The site considered here, on 6,7-dimethyl-8-ribityllumazine synthase, posed a problem of mixed chemistry. Its helices and adjoining strand presented small alanines, larger nonpolar groups and charged side chains close together, so a binder had to cover greasy surface while accommodating the charges beside it. The starting design was a 66-residue minibinder that met this surface with two helices and the loop between them.

Target sequence: MRFAIVRSRFNAPITQALLDGARRGFADAKIESDLVDDYEVPGAFELPVAALWLAQTKKYNAIVCLGCVVRGQTPHFEYVAREAARGIADVALRTGTPVMFGVLTTDTLEQAQARADAAGASASSHAEAQTRSNKGYEAAQSAVDMALLRRKFDI

Starting binder: NLYLLLANMMSQMKKFIDFDDDDDFVEFIYELAKDIYKAQGVDKTDEELRKLAQEIFDSAKERNGY

Modelled complex:
């Protein structure tokens, strides 16, 4: 199975941490690293169109979109994430390719860091707890699950 | 298939978007379903869309324990 990750450059340190988590999620699901292609867009608004282009290639079993928007960084905070989610859902339903929504929407940068932290907010448990606290990791696992579910319906 | 895909997507999106309350989340599902059916040229009444949105919310809630 082949996957694509589309990462927003806006809030790059956080979206890079989400990408790192997503790649660990695919690796833990036994997806070879060369079967996961990375793509980059300027911001969350561009995630739906990039997902559409990738889905139209018909090369991917699922797509993961990663981004981060923090309140106060943009005058359109509440619109950015919801419009990205709406566009991503529309792409998935029009193309039949699962598209996972991985755009953090938080009130503070610290909250976003905690949800994308490789070390996690708590280090009480080792690497498994740390990888499970990363929202990029969770999105990659969901992408594999949806790719397998799609396969059961022979679509 | 649309219902199942929407239910899974809403469960997954709920993990990333902070909604004010359950009614805010249900409204989001309603608006999304409305836009999708309109784009597909499928006529749905507001009552049908609201019922669908509530059913998707209930399914997501059961799966995620909220």
């Amino acid at each position: 199975m082949r996957f694509a990750i589309v990462r927003s450059r806006f809030n790059a340190p956080i979206t890079q941490a989400l990408l790192d988590g997503a790649r660990r999620g695919f690796a833990d699901a036994k997806i070879e690293s060369d079967l996961v292609d990375d793509y980059e867009v300027p911001g969350a608004f561009e995630l739906p169109v990039a997902a559409l282009w990738l889905a139209q290639t018909k090369k991917y079993n699922a797509i993961v979109c990663l981004g981060c928007v923090v309140r106060g960084q943009t005058p359109h905070f509440e619109y950015v994430a919801r419009e990205a989610a709406r566009g991503i859902a529309d792409v998935a339903l029009r193309t039949g390719t699962p598209v996972m929504f991985g755009v953090l929407t938080t009130d503070t940068l610290e909250q976003a860091q905690a949800r994308a932290d490789a070390a996690g907010a708590s280090a009480s448990s080792h690497a498994e707890a740390q990888t499970r606290s990363n929202k990029g990791y969770e999105a990659a696992q969901s992408a594999v699950d949806m790719a397998l579910l799609r396969r059961k319906f022979d679509i | 298939n649309l219902y199942l895909l929407l239910a899974n997507m809403m469960s997954q999106m709920k993990k990333f978007i902070d909604f004010d309350d359950d009614d805010d989340f249900v409204e989001f599902i309603y608006e999304l379903a409305k836009d999708i059916y309109k784009a597909q040229g499928v006529d749905k009444t507001d009552e049908e869309l609201r019922k669908l949105a509530q059913e998707i919310f209930d399914s997501a809630k059961e799966r995620n324990g909220y």

All structures and binding changes were computed by a predictive model, and none was measured. Each step mutated the reference, meaning the best design up to that point, and was compared with it. Mutations were always in the binder, and residues numbered above 66 belong to the target.

## Step 1: L5D and F16K

Both mutations put charges into the first helix, where L5 had touched target L93 and F16 had lain against the target's F101–L104 stretch and K135, with a backbone hydrogen bond to T105. Once they were made, the binder was predicted to grip more loosely than the reference. No reliable placement emerged. Charging two nonpolar contacts was probably costly, although their shares could not be separated.

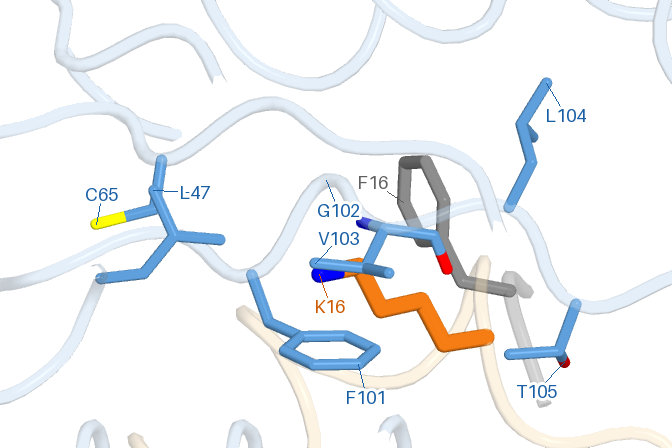
F16K, overlaid on the earlier design's pose near target F101–T105, with the old side chain gray, the new one orange and target residues blue. Only one of the repeated predictions is pictured each time, with dashes for its possible hydrogen bonds; the text follows the consensus of the predictions, so the two can differ.

## Step 2: Q12N and I17Y

Q12, in the first helix, had touched target M100 and F101 and hydrogen-bonded to the F101 backbone, while loop residue I17 had touched only F101. With Q12N and I17Y, the binder was expected to bind more avidly, and both were carried forward. N12 hydrogen-bonded to target S142, and Y17 spread across A81, R82, A85 and F101. The broader aromatic cover may have helped, but neither mutation was tested alone.

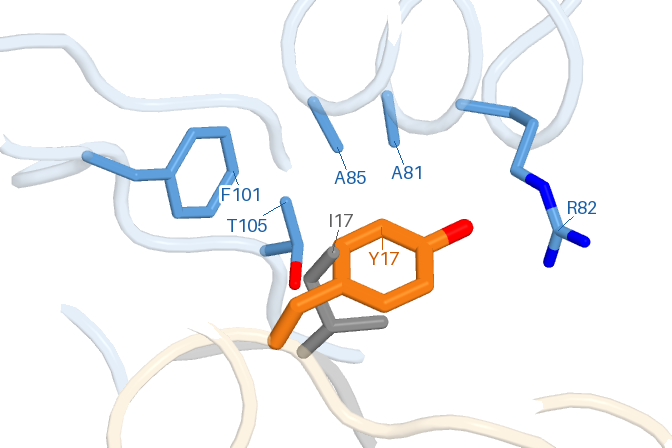
I17Y beside target A81, R82, A85 and F101.

## Step 3: E31D

E31, in the second helix, had formed a salt bridge with target R86. Shortening it to aspartate left predicted binding essentially unmoved, and the reference was kept. D31 scarcely reached the arginine, suggesting that this bridge was dispensable, perhaps because binder D35 also paired with R86.

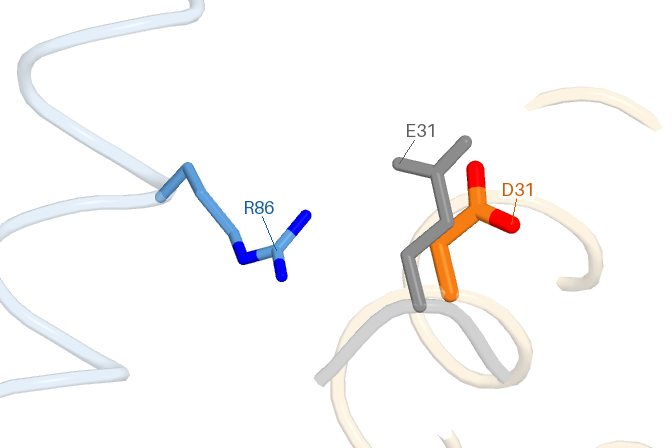
E31D beside target R86.

## Step 4: N8L

N8, in the first helix, had rested against target M146. Once it became leucine, the modelled grip tightened, and N8L joined the reference. L8 touched both M146 and L149, whose nonpolar side chains presumably suited a hydrocarbon better than an amide that prefers water.

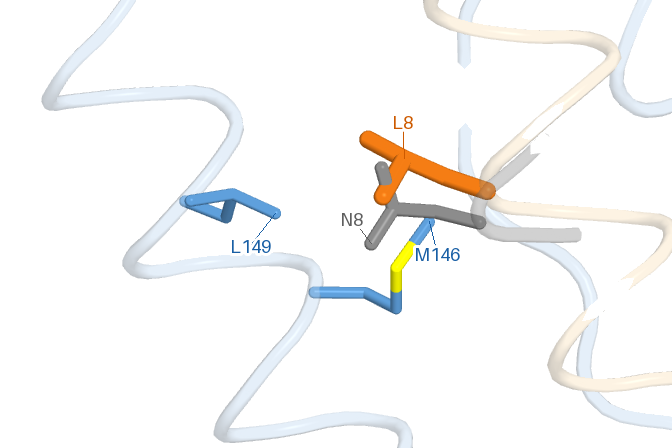
N8L beside target M146 and L149.

## Step 5: L5A

L5 had leaned on target L93. With alanine in its place, the binder was predicted to bind less avidly. A5 only grazed L93, and binder M9 lost contact with target M100. A methyl group was probably too short to replace the leucine.

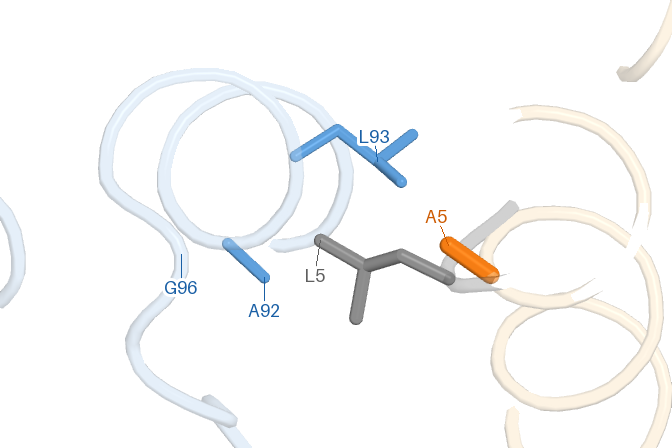
L5A near target A92, L93 and G96.

## Step 6: L5Y

The same leucine, next to target L93, was replaced by tyrosine. This greatly impaired predicted binding. Y5 nevertheless touched A92, L93 and G96 and hydrogen-bonded to the G96 backbone, so the contacts did not explain the loss. Together with L5A, the result suggested a preference for a medium-sized aliphatic side chain.

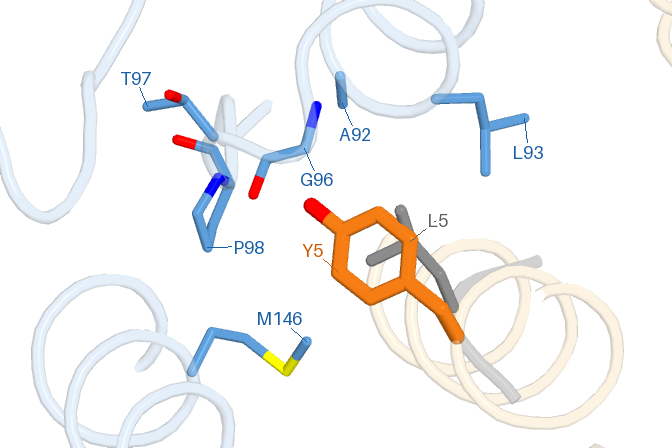
L5Y near target A92, L93, G96 and P98.

## Step 7: F16K and D24E

F16 had by now settled against target F101, K135, E138 and A139, while D24, in the second helix, formed a salt bridge with R82. Once both were mutated, the computed grip was far looser, and the binder had no dependable position. Exchanging an aromatic ring for a charge was the more drastic change, but the longer acid could also have contributed.

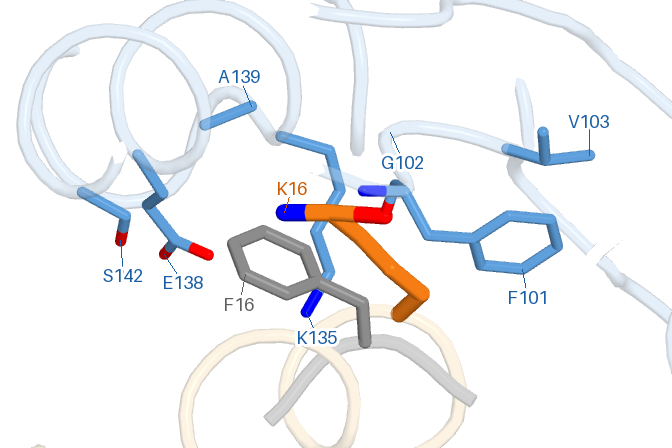
F16K near target F101, K135, E138 and A139.

## Step 8: D35L

D35, in the second helix, had formed a salt bridge with target R86. With leucine there, the binder was expected to bind much less avidly. The model could not place it with confidence. Leucine cannot pair with arginine, so this bridge plausibly mattered much more than the one from binder E31.

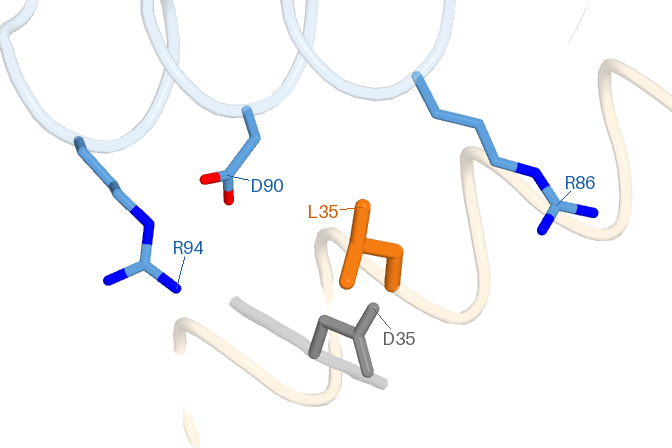
D35L near target R86, D90 and R94.

## Step 9: L6M

L6, in the first helix, had touched target L93. Methionine at this position greatly improved predicted binding, and the variant became the reference. M6 still touched only L93, but binder M9 gained contacts with target L93 and P98, and binder N12 traded its S142 hydrogen bond for contact with M100. The flexible, unbranched side chain may have let the helix seat more favorably.

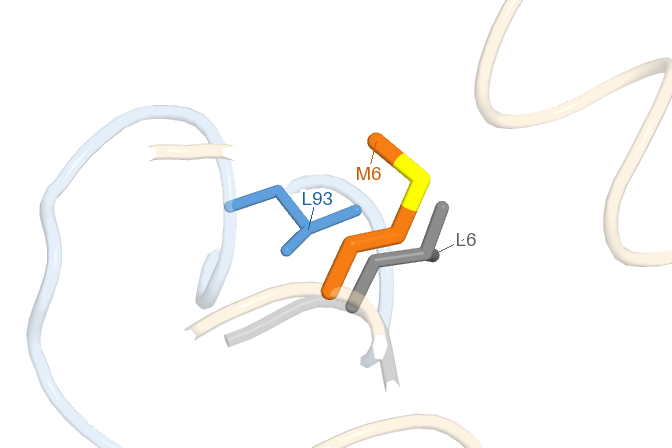
L6M beside target L93.

## Step 10: M13Y

M13, in the first helix, had lain against target A85 and F101. Once it became tyrosine, the binder was predicted to hold on far more loosely. Y13 additionally reached I88 and A89 and hydrogen-bonded to the A89 backbone, but binder M9 lost target L93 and P98. The rigid ring may have gained local contacts by displacing the rest of the helix.

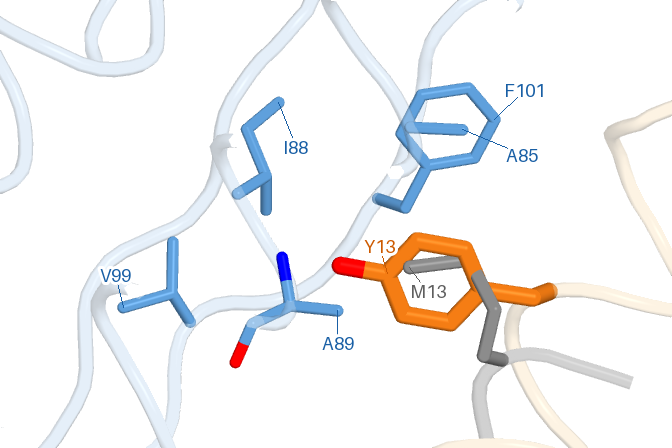
M13Y near target A85, I88, A89 and F101.

## Step 11: F16Y

In the current reference, F16 touched target F101, E138, A139 and S142. With a hydroxyl added to its ring, the binder was expected to bind far less avidly. Y16 touched F101, G102 and K135 and hydrogen-bonded to the A139 backbone, while binder M9 lost L93 and P98 and binder N12 lost M100. Accommodating the polar group apparently shifted the ring and its helix.

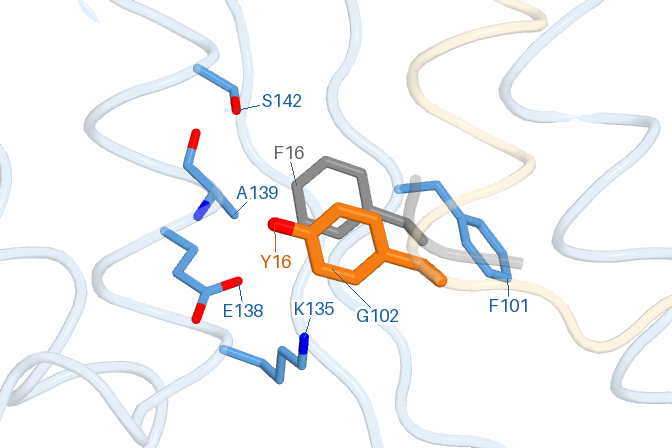
F16Y among target F101, G102, K135, E138 and A139.

## Step 12: Y17L

Y17, in the loop, had covered target A81, R82, A85 and F101. Leucine in its place sharply weakened predicted binding. L17 kept the nonpolar partners but lost R82, and contacts shifted along the first helix, where M9 no longer reached target P98. An aromatic ring able to lie alongside the arginine seemed to suit this position better than an aliphatic group.

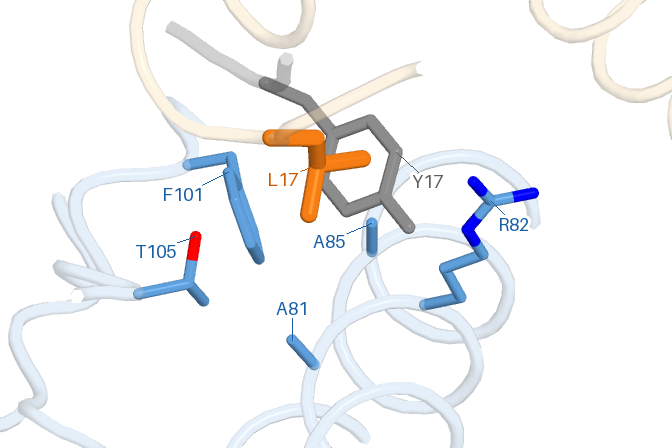
Y17L beside target A81, R82, A85 and F101.

## Step 13: M9Q and Y17D

M9, in the first helix, had touched target A92, L93 and P98, and Y17 had spanned A81, R82, A85 and F101. Once both were mutated, the modelled grip was much looser, with no convincing bound arrangement. Polar groups were probably poor replacements on these largely nonpolar patches, even with R82 near the new acid, though neither mutation could be singled out.

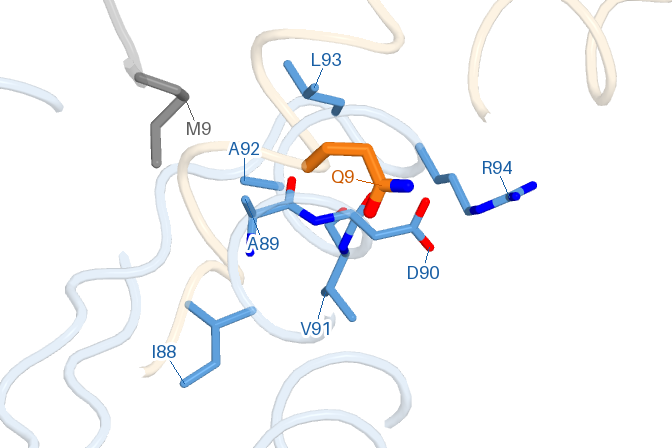
M9Q, overlaid on the earlier design's pose near target A89, A92 and L93.

## Step 14: L32Y

L32, in the second helix, had sat against target A89, D90 and L93. With tyrosine there, the binder was predicted to bind much less avidly. Y32 touched A89 and L93 and hydrogen-bonded to the A89 backbone, but binder M9 and N12 lost their contacts with target L93, P98 and M100. The extra bulk may have pushed the neighboring helix out of position.

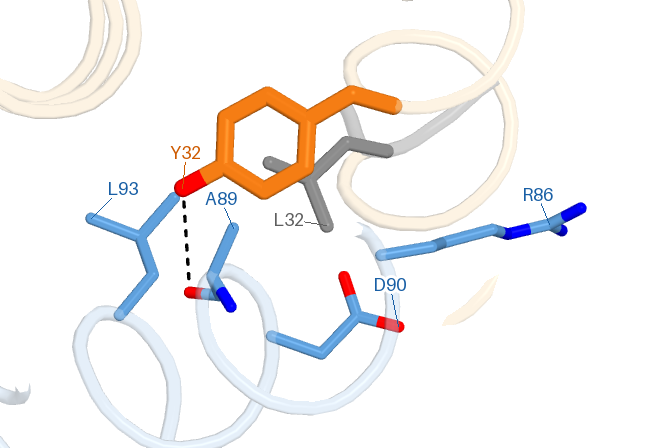
L32Y near target R86, A89, D90 and L93.

## Step 15: L5S and M6L

L5 and M6 had both touched target L93. Changing the first to serine and returning the second to leucine severely impaired predicted binding. S5 hardly met L93, L6 still touched it, and the M9 and N12 contacts gained by the binder in step 9 disappeared. Both mutations plausibly contributed, since alanine at position 5 and leucine at position 6 had each been less favorable earlier.

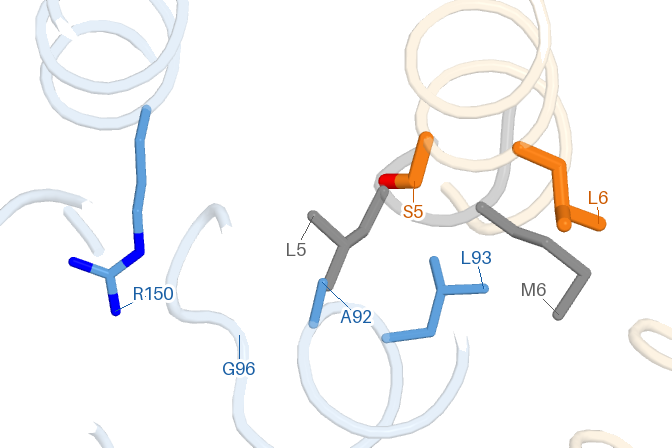
L5S and M6L near target A92, L93 and G96.

## Step 16: F16Y and D35W

F16 had touched target F101, E138, A139 and S142, and D35 had paired with R86. Once both were replaced, the computed grip was far looser, and no trustworthy complex was obtained. F16Y alone had already been very unfavorable, so the effect of tryptophan was uncertain, although it too removed the salt bridge lost in D35L.

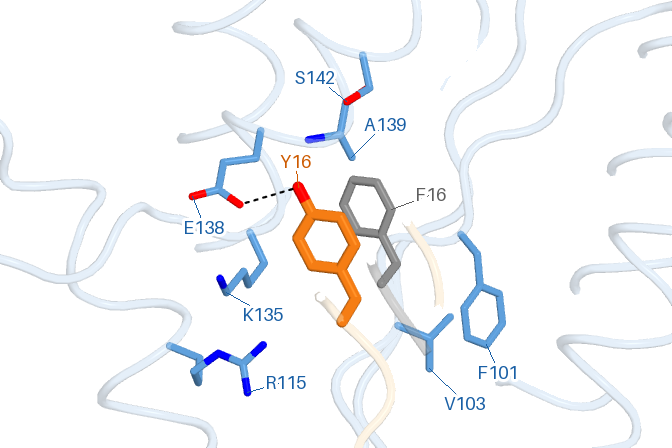
F16Y near target F101, K135, E138 and A139.

## Step 17: L4V

L4, near the start of the first helix, had touched target F153. With valine there, the binder was expected to bind about as before, and the reference was kept. V4 retained F153, while binder L5 reached target I155 and binder L8 reached F153. A smaller branched side chain apparently sufficed.

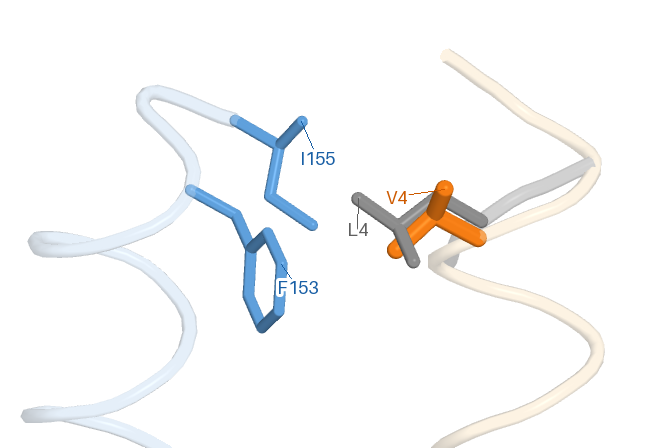
L4V beside target F153 and I155.

## Step 18: L4A

The same leucine, against target F153, was cut back to alanine. This impaired predicted binding, and the mutation was not retained. A4 made no lasting contact with the target, suggesting that reaching F153 took more than a methyl group.

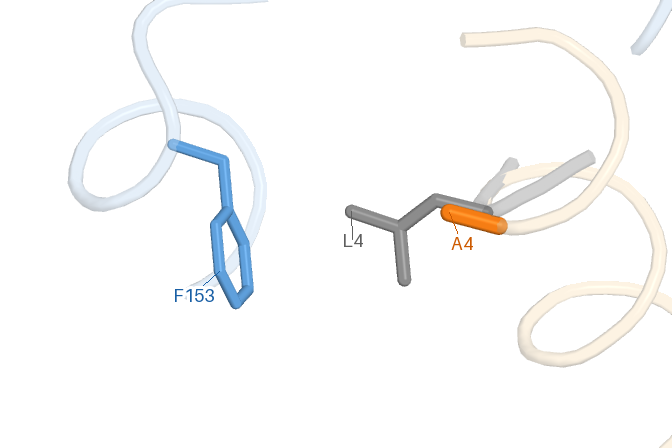
L4A near target F153.

## The final design and what the site favored

The best design was the reference established in step 9, carrying L6M, N8L, Q12N and I17Y. It had a confidently modelled interface and was predicted to bind far better than the starting design.

Final binder: NLYLLMALMMSNMKKFYDFDDDDDFVEFIYELAKDIYKAQGVDKTDEELRKLAQEIFDSAKERNGY

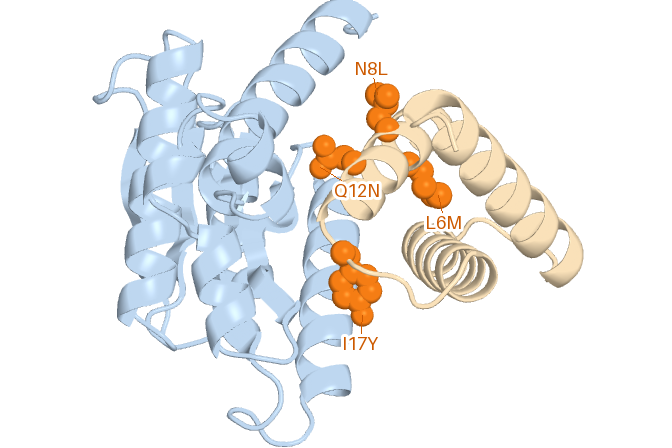
The final complex, with the target pale blue, the binder pale orange and side chains differing from the start shown as orange spheres.

The predictions favored a largely nonpolar first helix with closely matched side chains: leucine or valine at position 4 against target F153, leucine at 5 and methionine at 6 against L93, and leucine at 8 against M146. Binder M13 and F16, both touching target F101, were preferred to tyrosine. Binder M9 lay against A92, L93 and P98, and its contact with P98 was repeatedly lost in weaker variants, although M9 was never mutated alone.

In the loop, the predictions favored tyrosine at 17, spanning target R82 and its nonpolar neighbors. In the second helix, they favored leucine at 32 and aspartate at 35 to pair with R86, whereas the salt bridge from binder E31 appeared optional. Binder D24 paired with target R82, but its importance was not isolated.

The predictions argued against trimming positions 4 or 5 to alanine, removing the acid at 35 and, less conclusively, charging the nonpolar contacts. They also disfavored tyrosine at 5, 13, 16 and 32, where each new hydrogen bond to the target's backbone came with much weaker predicted binding.